Side-chain choices in a minibinder for a bacterial Zn-dependent hydrolase

The binder covers a largely helical surface of a bacterial Zn-dependent hydrolase, where aromatic and aliphatic side chains form a hydrophobic patch flanked by arginines and a loop. It is a 67-residue minibinder that meets this patch mainly with its first and third helices. All structures and binding outcomes described here come from computation, and none has been measured.

Target sequence: MKIHTLAGYIQHIYLVEDKSGLLLLDGCSRADVDNVCNYITQTLGRPLTHLKLIVVTHMHPDHAGGAVALRKRTGAQVASHPKAANWYSGFAGRTAHGIDLLLTWWVANRIGKPRMPIWYNPILAPDITLKDNQTLPGFSDWQVMYTPGHTDHDLTLAHIPTQQAYIADVLVQVKGELVPPYPLCHPNQYRESLKRLAQSQIDTFFCAHVPPTKKSDIDFEHVIENAPRKPKNHWHSSKNRIKKKLFNQTREH

Starting binder sequence: QEDYDKLFLEVIKAQMETLKNLTDKTRKKYIKKFNKLMKKYKDKLPEEAKKYAYLYFHTFLFLFFGD

Predicted starting complex, target first:
């Protein structure tokens, strides 16, 4: 088993080469679809049909954005947690989808990337739903862990024989420090997810926005202790910005 | 819901054009386009949907123009 790392639009992309075929950890961004396909055909010299499974860990643009387009090109099945289907539902959900696209473009601009078309259907419609502790269909060495907190549907994907796991956005890095992700929609679930990862036998974490990190190098107690106690989501952040604007306007000379 | 999805796709299209060049001119053009779209959908959307659309509008201006 070999894990290939590709540079995505704003994240690391991990393509697994296994005896059963190719497995993509997360669905990348919509802007990454051609690069993933070219890596399979040109770098690995393999037909696109060797991609068998795409596991979307959560619905954000850099994790779900390429999944449907990759399924169409490769014939791979798309899998996610069952709660992913409702994440962007309703007026609030569609607005959150739009805001998440804006944040993806904003991050891309800060790291010197061009603005790419990244829109995708906010309704994923996976072929397979995944439960906590099950193995991945067709990739029995991989186990699913339900690790919510960043969203209500985040998955961690653990390769049991090597004790390596892809944790997506469970940890991010700000100024060299490992910190909780933004948004953090479910802080109590996040703390429980971190405790579970800390107590696991996993040796090495692969992250979407942080280089691979040994579990022994992570101060889990520090991250848990300093995690927000209240949800930090788009509605809270936008409300504070509106209040700040109104406050500044009333203080003019 | 279907009208909100249509509005949002039109707004995103306008944003993609604006993001090609971030200037005071393109900011004003985007604001004009957004207001025109809100008028087009005025009677097709409940008040809750309009509130979210304006929240999105202000978020875009904050992130890319510092408004």
């Amino acid at each position: 088993m070999k894990i290939h790392t590709l540079a995505g639009y704003i994240q690391h992309i991990y393509l697994v080469e296994d005896k059963s075929g190719l497995l993509l950890l997360d669905g990348c961004s919509r802007a990454d679809v051609d690069n993933v396909c070219n890596y399979i055909t040109q770098t690995l010299g393999r037909p696109l049909t060797h991609l068998k499974l795409i596991v979307v860990t959560h619905m954000h643009p850099d994790h779900a954005g390429g999944a449907v387009a990759l399924r169409k090109r490769t014939g791979a099945q798309v899998a996610s947690h069952p709660k992913a289907a409702n994440w962007y539902s309703g007026f609030a959900g569609r607005t959150a989808h739009g805001i998440d696209l804006l944040l993806t473009w904003w991050v891309a601009n800060r790291i010197g990337k061009p603005r790419m078309p990244i829109w995708y259907n906010p309704i994923l419609a996976p072929d397979i739903t995944l439960k906590d502790n099950q193995t991945l269909p067709g990739f029995s060495d991989w186990q699913v862990m339900y690790t919510p907190g960043h969203t209500d549907h985040d998955l961690t994907l653990a390769h049991i024989p090597t004790q390596q796991a892809y944790i997506a956005d469970v940890l991010v890095q700000v100024k060299g420090e490992l910190v909780p992700p933004y948004p953090l929609c479910h802080p109590n679930q996040y703390r429980e997810s971190l405790k579970r990862l800390a107590q696991s036998q996993i040796d090495t974490f692969f992250c979407a926005h942080v280089p691979p990190t040994k579990k022994s190098d992570i101060d889990f107690e520090h991250v848990i202790e300093n995690a927000p106690r209240k949800p930090k989501n788009h509605w809270h952040s936008s409300k504070n910005r509106i209040k700040k604007k109104l406050f500044n306007q009333t203080r003019e000379h | 819901q279907e009208d909100y999805d249509k509005l949002f796709l039109e707004v995103i299209k306008a944003q993609m054009e604006t993001l090609k060049n971030l200037t005071d001119k393109t900011r004003k053009k985007y604001i004009k386009k957004f207001n025109k779209l809100m008028k087009k959908y005025k009677d097709k959307l409940p008040e809750e949907a309009k509130k979210y659309a304006y929240l999105y509008f202000h978020t875009f201006l904050f992130l890319f123009f510092g408004d």

Each step mutates the reference, meaning the best design so far, and is judged against it.

Step 1 changes leucine 19 to phenylalanine in helix 1 and leucine 63 to histidine in helix 3. Leu19 rests against the target's Trp105 and Arg115, with a backbone hydrogen bond to the latter, while Leu63 lies against target Leu102, Leu103 and Trp106. Computed binding goes down sharply, and the starting design remains the reference. The variant cannot be placed reliably on the target, so its contacts are unknown. A polar histidine plausibly suits that hydrophobic cluster poorly, but this step does not separate the two mutations.

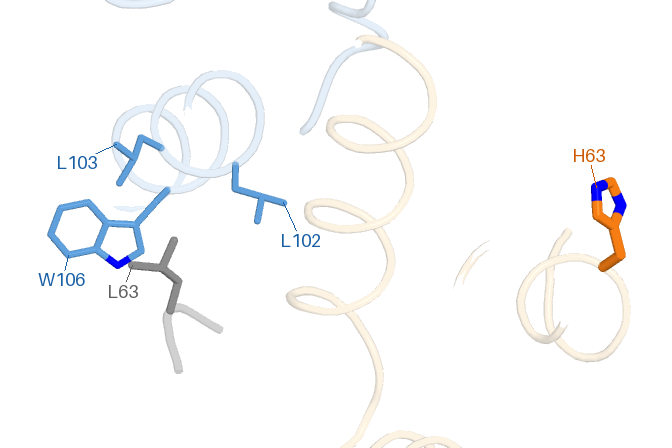
Leucine 63 to histidine, overlaid on the reference pose near target Leu102, Leu103 and Trp106, with the old side chain gray, the new one orange and target residues blue. Dashes in these pictures mark polar contacts in a single prediction; a bond that most other predictions lack is treated as absent in the text.

Step 2 changes leucine 63 to glutamate and phenylalanine 64 to alanine. These helix 3 neighbors together cover the target's Leu102, Leu103, Trp105 and Trp106. The pair is predicted to destabilize the complex greatly and is dropped. Glu63 forms a salt bridge with target Arg241, and Ala64 makes no lasting contact. The new ion pair apparently cannot repay the loss of so much hydrophobic packing.

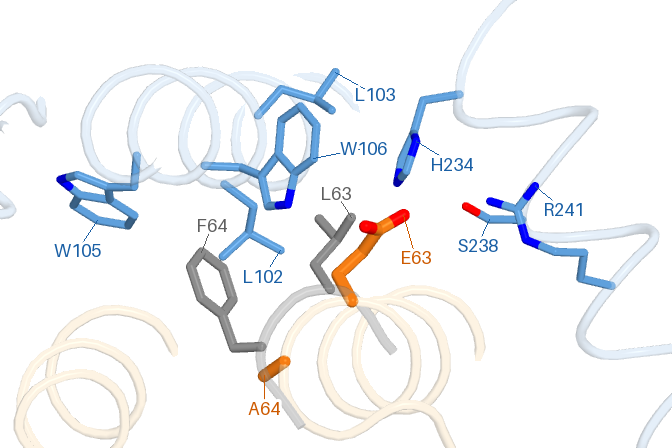
Leucine 63 to glutamate and phenylalanine 64 to alanine, with target residues including Leu102, Trp105, Trp106 and Arg241.

Step 3 alters both ends of the binder, glutamine 1 to methionine and aspartate 67 to tryptophan. Gln1 sits against the target's Gly90 and Phe91, whereas Asp67 only grazes target Lys245. Predicted affinity increases, and both mutations enter the reference. Met1 keeps the glutamine's contacts and also reaches target Arg94, while Trp67 finds no consistent partner. Elsewhere, contacts shift: binder Phe8 gains target Arg94, for example, and binder Leu19 loses its backbone hydrogen bond. Better nonpolar packing by methionine is one possible explanation, although neither mutation is tested alone.

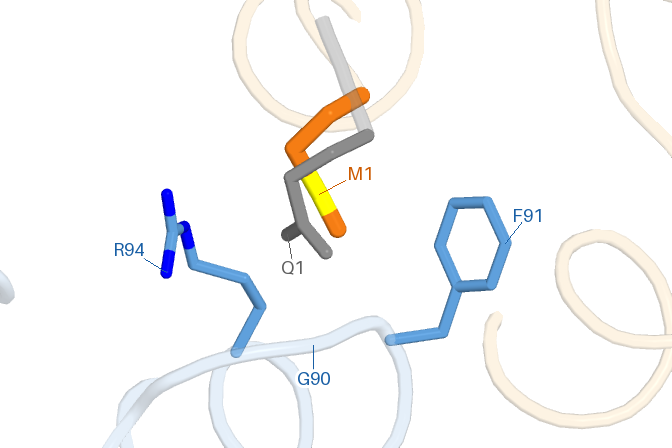
Glutamine 1 to methionine, beside target Gly90, Phe91 and Arg94.

In step 4, helix 1 receives phenylalanine 8 to asparagine and leucine 9 to glutamate. Phe8 lies over the target's Arg94, Thr95 and Gly98, and Leu9 touches target Trp119. Computed binding is about the same, so the reference stands. Asn8 only brushes Arg94, Glu9 has no stable contact, and binder His58 now meets target Ile242. Either the lost packing contributes little or the new contact offsets it.

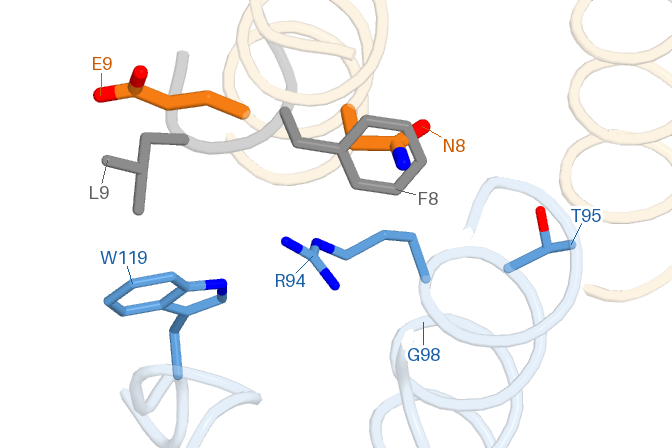
Phenylalanine 8 to asparagine and leucine 9 to glutamate, with target Arg94, Thr95, Gly98 and Trp119.

Step 5 mutates isoleucine 12 to tyrosine, at a helix 1 position that touches the target's Trp119. The predicted effect is positive, and Tyr12 is carried forward. Its ring contacts target Trp105 as well as Trp119, and it hydrogen bonds to the backbone of target Ile118 and Trp119. Nearby, binder Gln15 also settles against Trp105. Tyrosine probably suits this site because it offers both an aromatic surface for the tryptophans and a hydroxyl for the loop, whose backbone groups are more available than those within a helix.

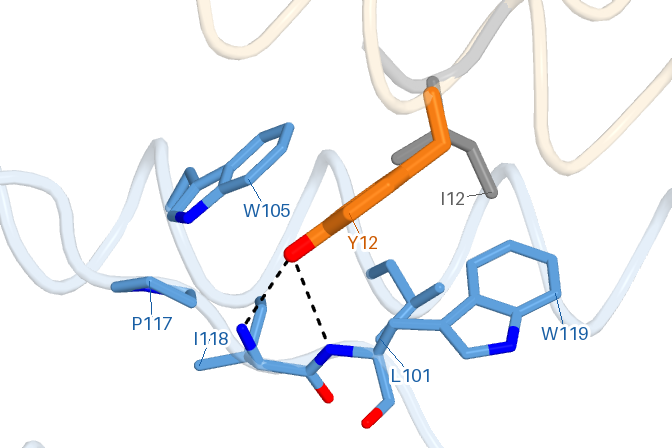
Isoleucine 12 to tyrosine, among target Leu101, Trp105, Pro117, Ile118 and Trp119.

Step 6 changes glutamate 48 to asparagine in helix 3, where the glutamate hardly reaches the target's Phe91. Predicted affinity holds level, and Glu48 stays. Asn48 is just as marginal a neighbor of Phe91, which suggests that this position is too peripheral to matter much.

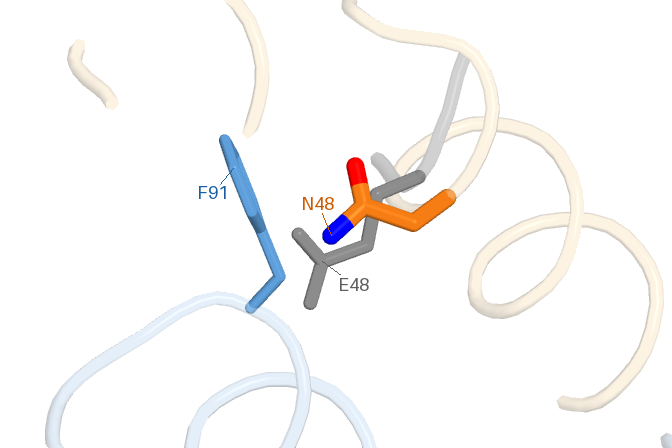
Glutamate 48 to asparagine, near target Phe91.

Step 7 takes phenylalanine 62 to glutamine. In the reference, this helix 3 ring has no persistent contact with the target. The predicted effect is neutral, and the mutation is not kept. Gln62 hydrogen bonds to target Arg241, while binder Lys20 comes close to the like-charged target Arg115. An exposed hydrogen bond competes with water, so it may bring little net benefit.

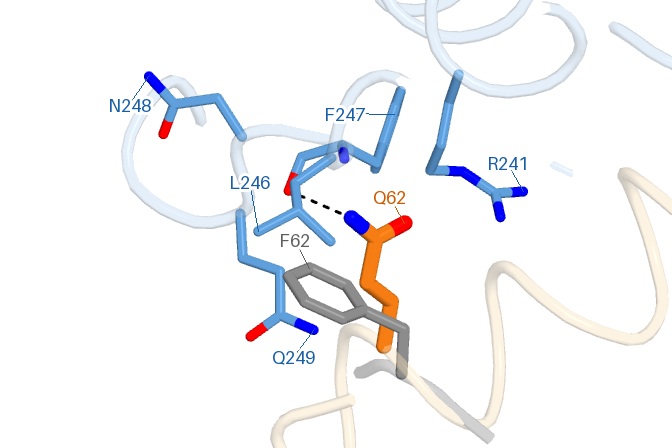
Phenylalanine 62 to glutamine, with target Arg241 and Leu246 through Gln249.

Step 8 changes aspartate 5 to lysine in helix 1. Asp5 lies against the target's Arg94 and forms a salt bridge with it. Predicted affinity decreases, so the reference keeps its aspartate. Lys5 still touches Arg94 but sets one positive charge beside another. The likely cause is the exchange of attraction for repulsion.

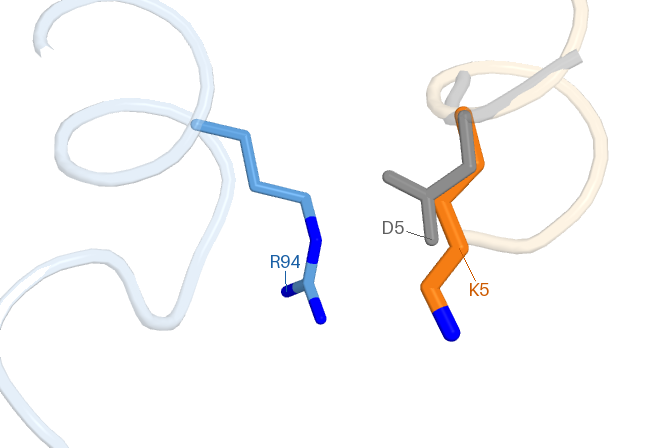
Aspartate 5 to lysine, next to target Arg94.

Step 9 mutates tyrosine 52 to threonine in helix 3. The tyrosine spans the target's Phe91, Ala92, Thr95 and Trp235. Computed binding scarcely moves, and the reference is unchanged. Thr52 retains Phe91 and Thr95, and binder Tyr4, Glu48 and Leu55 pick up contacts in the same area. These neighbors may compensate for the missing ring.

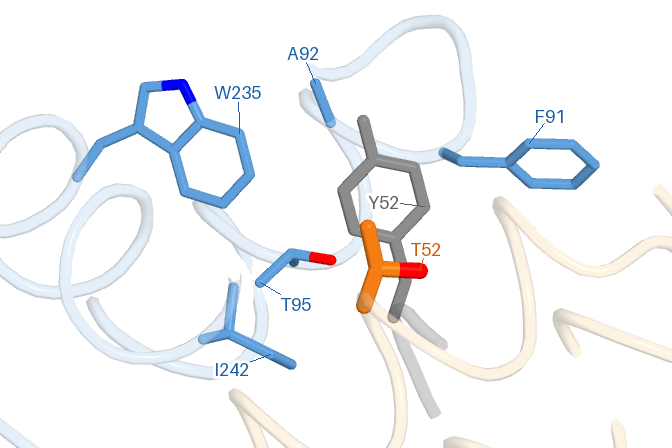
Tyrosine 52 to threonine, with target Phe91, Ala92, Thr95, Trp235 and Ile242.

Step 10 changes phenylalanine 8 to tryptophan, where the helix 1 ring now rests on the target's Arg94 and Thr95. The predicted effect is strongly negative, and Phe8 stays. Trp8 keeps those contacts and adds target Gly98, but binder Gln15, Leu55 and Thr59 lose their packing against target Trp105, Ile99 and Leu102, respectively. Since the smaller asparagine is tolerated in step 4, a reasonable inference is that the bulky indole disturbs how both helices sit.

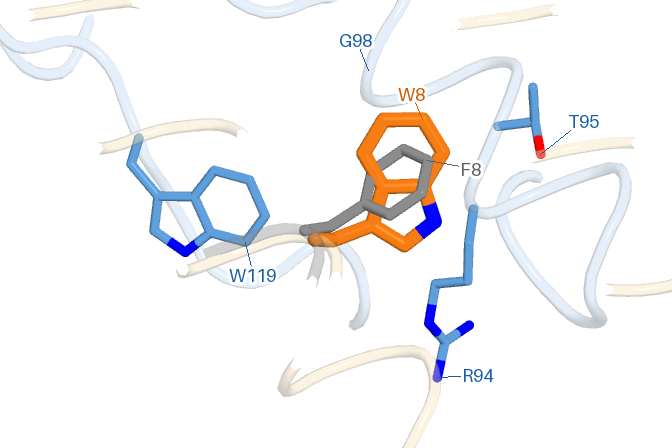
Phenylalanine 8 to tryptophan, with target Arg94, Thr95, Gly98 and Trp119.

Step 11 combines leucine 19 to phenylalanine with tyrosine 52 to arginine. Leu19 contacts the target's Trp105 and Arg115, and Tyr52 covers target Phe91, Ala92, Thr95 and Trp235. The complex is predicted to be about as stable as before, and neither mutation is retained. Both new residues keep the old partners, and Phe19 adds a backbone hydrogen bond to Arg115. Arginine's long chain can presumably stand in for the ring. The tolerance of Phe19 also points toward His63 as the problem in step 1, although the backgrounds differ.

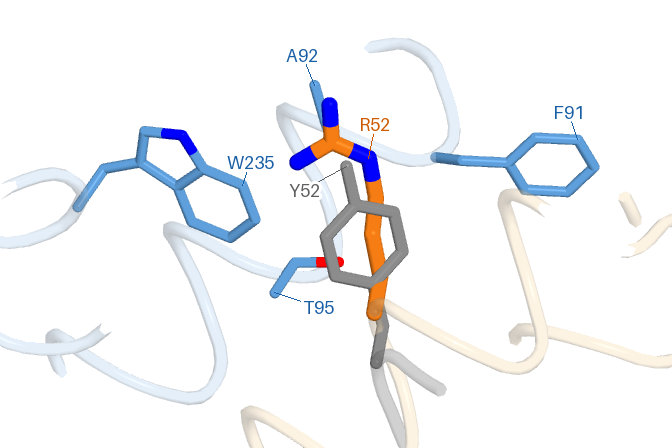
Tyrosine 52 to arginine, with target Phe91, Ala92, Thr95 and Trp235.

Step 12 changes leucine 19 to isoleucine, at the same helix 1 contact with the target's Trp105 and Arg115. There is no appreciable change in predicted affinity, and Leu19 remains. Ile19 preserves the packing and makes the backbone hydrogen bond to Arg115. The site seems to accept hydrophobic side chains of several shapes.

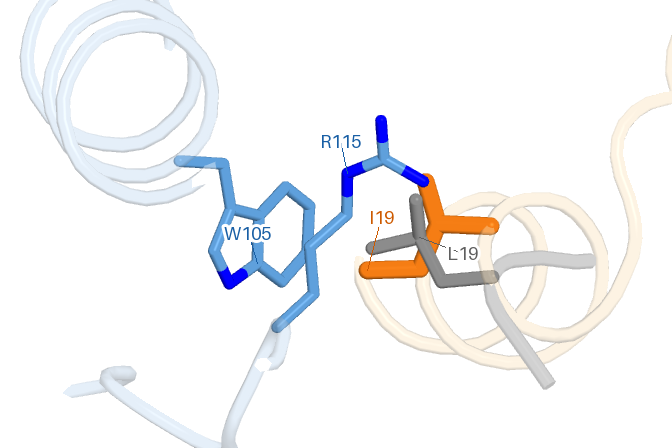
Leucine 19 to isoleucine, beside target Trp105 and Arg115.

Step 13 mutates methionine 16 to glutamine in helix 1. Met16 nestles against the target's Trp105, Met116 and Pro117. Computed binding stays roughly where it is, as does the reference. Gln16 holds only Trp105, and binder Gln15 loses its contact with that ring. The contacts do not explain why this loss costs so little.

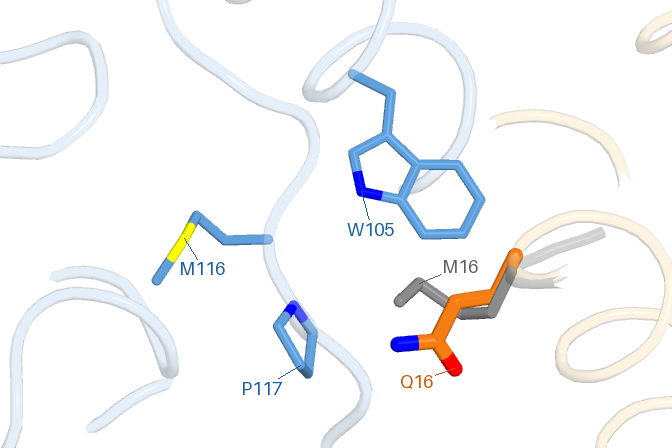
Methionine 16 to glutamine, with target Trp105, Met116 and Pro117.

Step 14 changes tyrosine 4 to threonine. From helix 1, Tyr4 leans on the target's Phe91 and Arg94 and hydrogen bonds to target Thr95. The predicted effect is negligible, and Tyr4 is kept. Thr4 touches only Phe91, while binder Glu48 and Leu55 gain contacts with target Phe91 and Thr95, respectively. As in step 9, surrounding residues may make up for a smaller side chain.

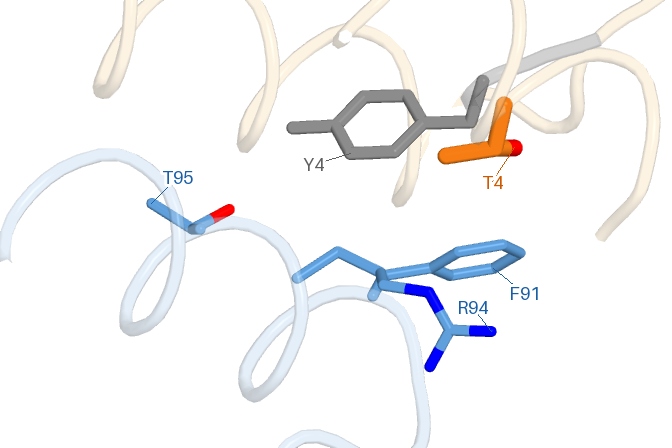
Tyrosine 4 to threonine, with target Phe91, Arg94 and Thr95.

Step 15 takes methionine 1 to arginine, at the terminus that covers the target's Gly90, Phe91 and Arg94. Computed binding goes down, and the mutation is discarded. Arg1 leaves Gly90 and Phe91 and only skims Arg94. Lost packing and charge repulsion probably both contribute, which supports a role for Met1 without settling whether Trp67 has one.

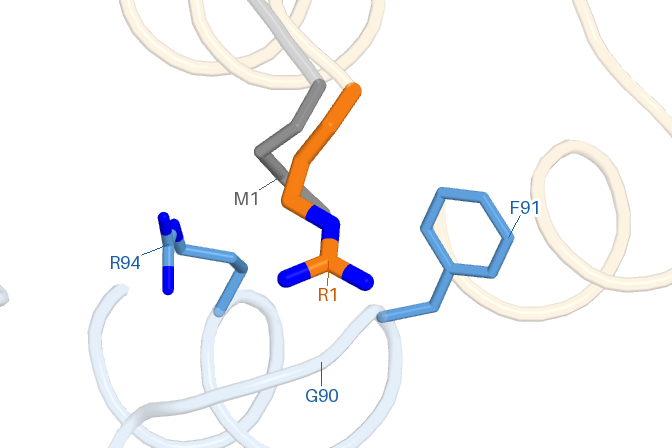
Methionine 1 to arginine, near target Gly90, Phe91 and Arg94.

The best design overall is the reference set in step 5, which carries glutamine 1 to methionine, isoleucine 12 to tyrosine and aspartate 67 to tryptophan. Its predicted binding is far better than that of the starting design, and its interface is modelled with confidence.

Final binder sequence: MEDYDKLFLEVYKAQMETLKNLTDKTRKKYIKKFNKLMKKYKDKLPEEAKKYAYLYFHTFLFLFFGW

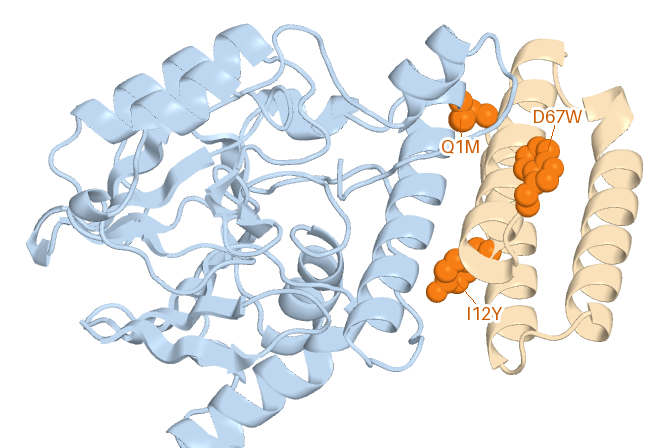
The whole final complex, with the target pale blue, the binder pale orange and the side chains that differ from the start as orange spheres.

For this target, the predictions favor a tyrosine at binder position 12, where it can meet the target's Trp105 and Trp119 and hydrogen bond to the loop backbone. Around target Phe91 and Arg94, they favor a flexible nonpolar side chain at position 1 and an acidic one at position 5. They also favor large hydrophobic residues at positions 63 and 64, over the target helix from Leu102 to Trp106, although that evidence comes from paired mutations.

Binder positions 4, 9, 16, 19, 48, 52 and 62 appear to tolerate the substitutions tried, even where the original residue is well packed. The features to avoid, according to the predictions, are positive charge at positions 1 and 5, a side chain as bulky as tryptophan at position 8, and polar or small replacements for the hydrophobic pair at 63 and 64.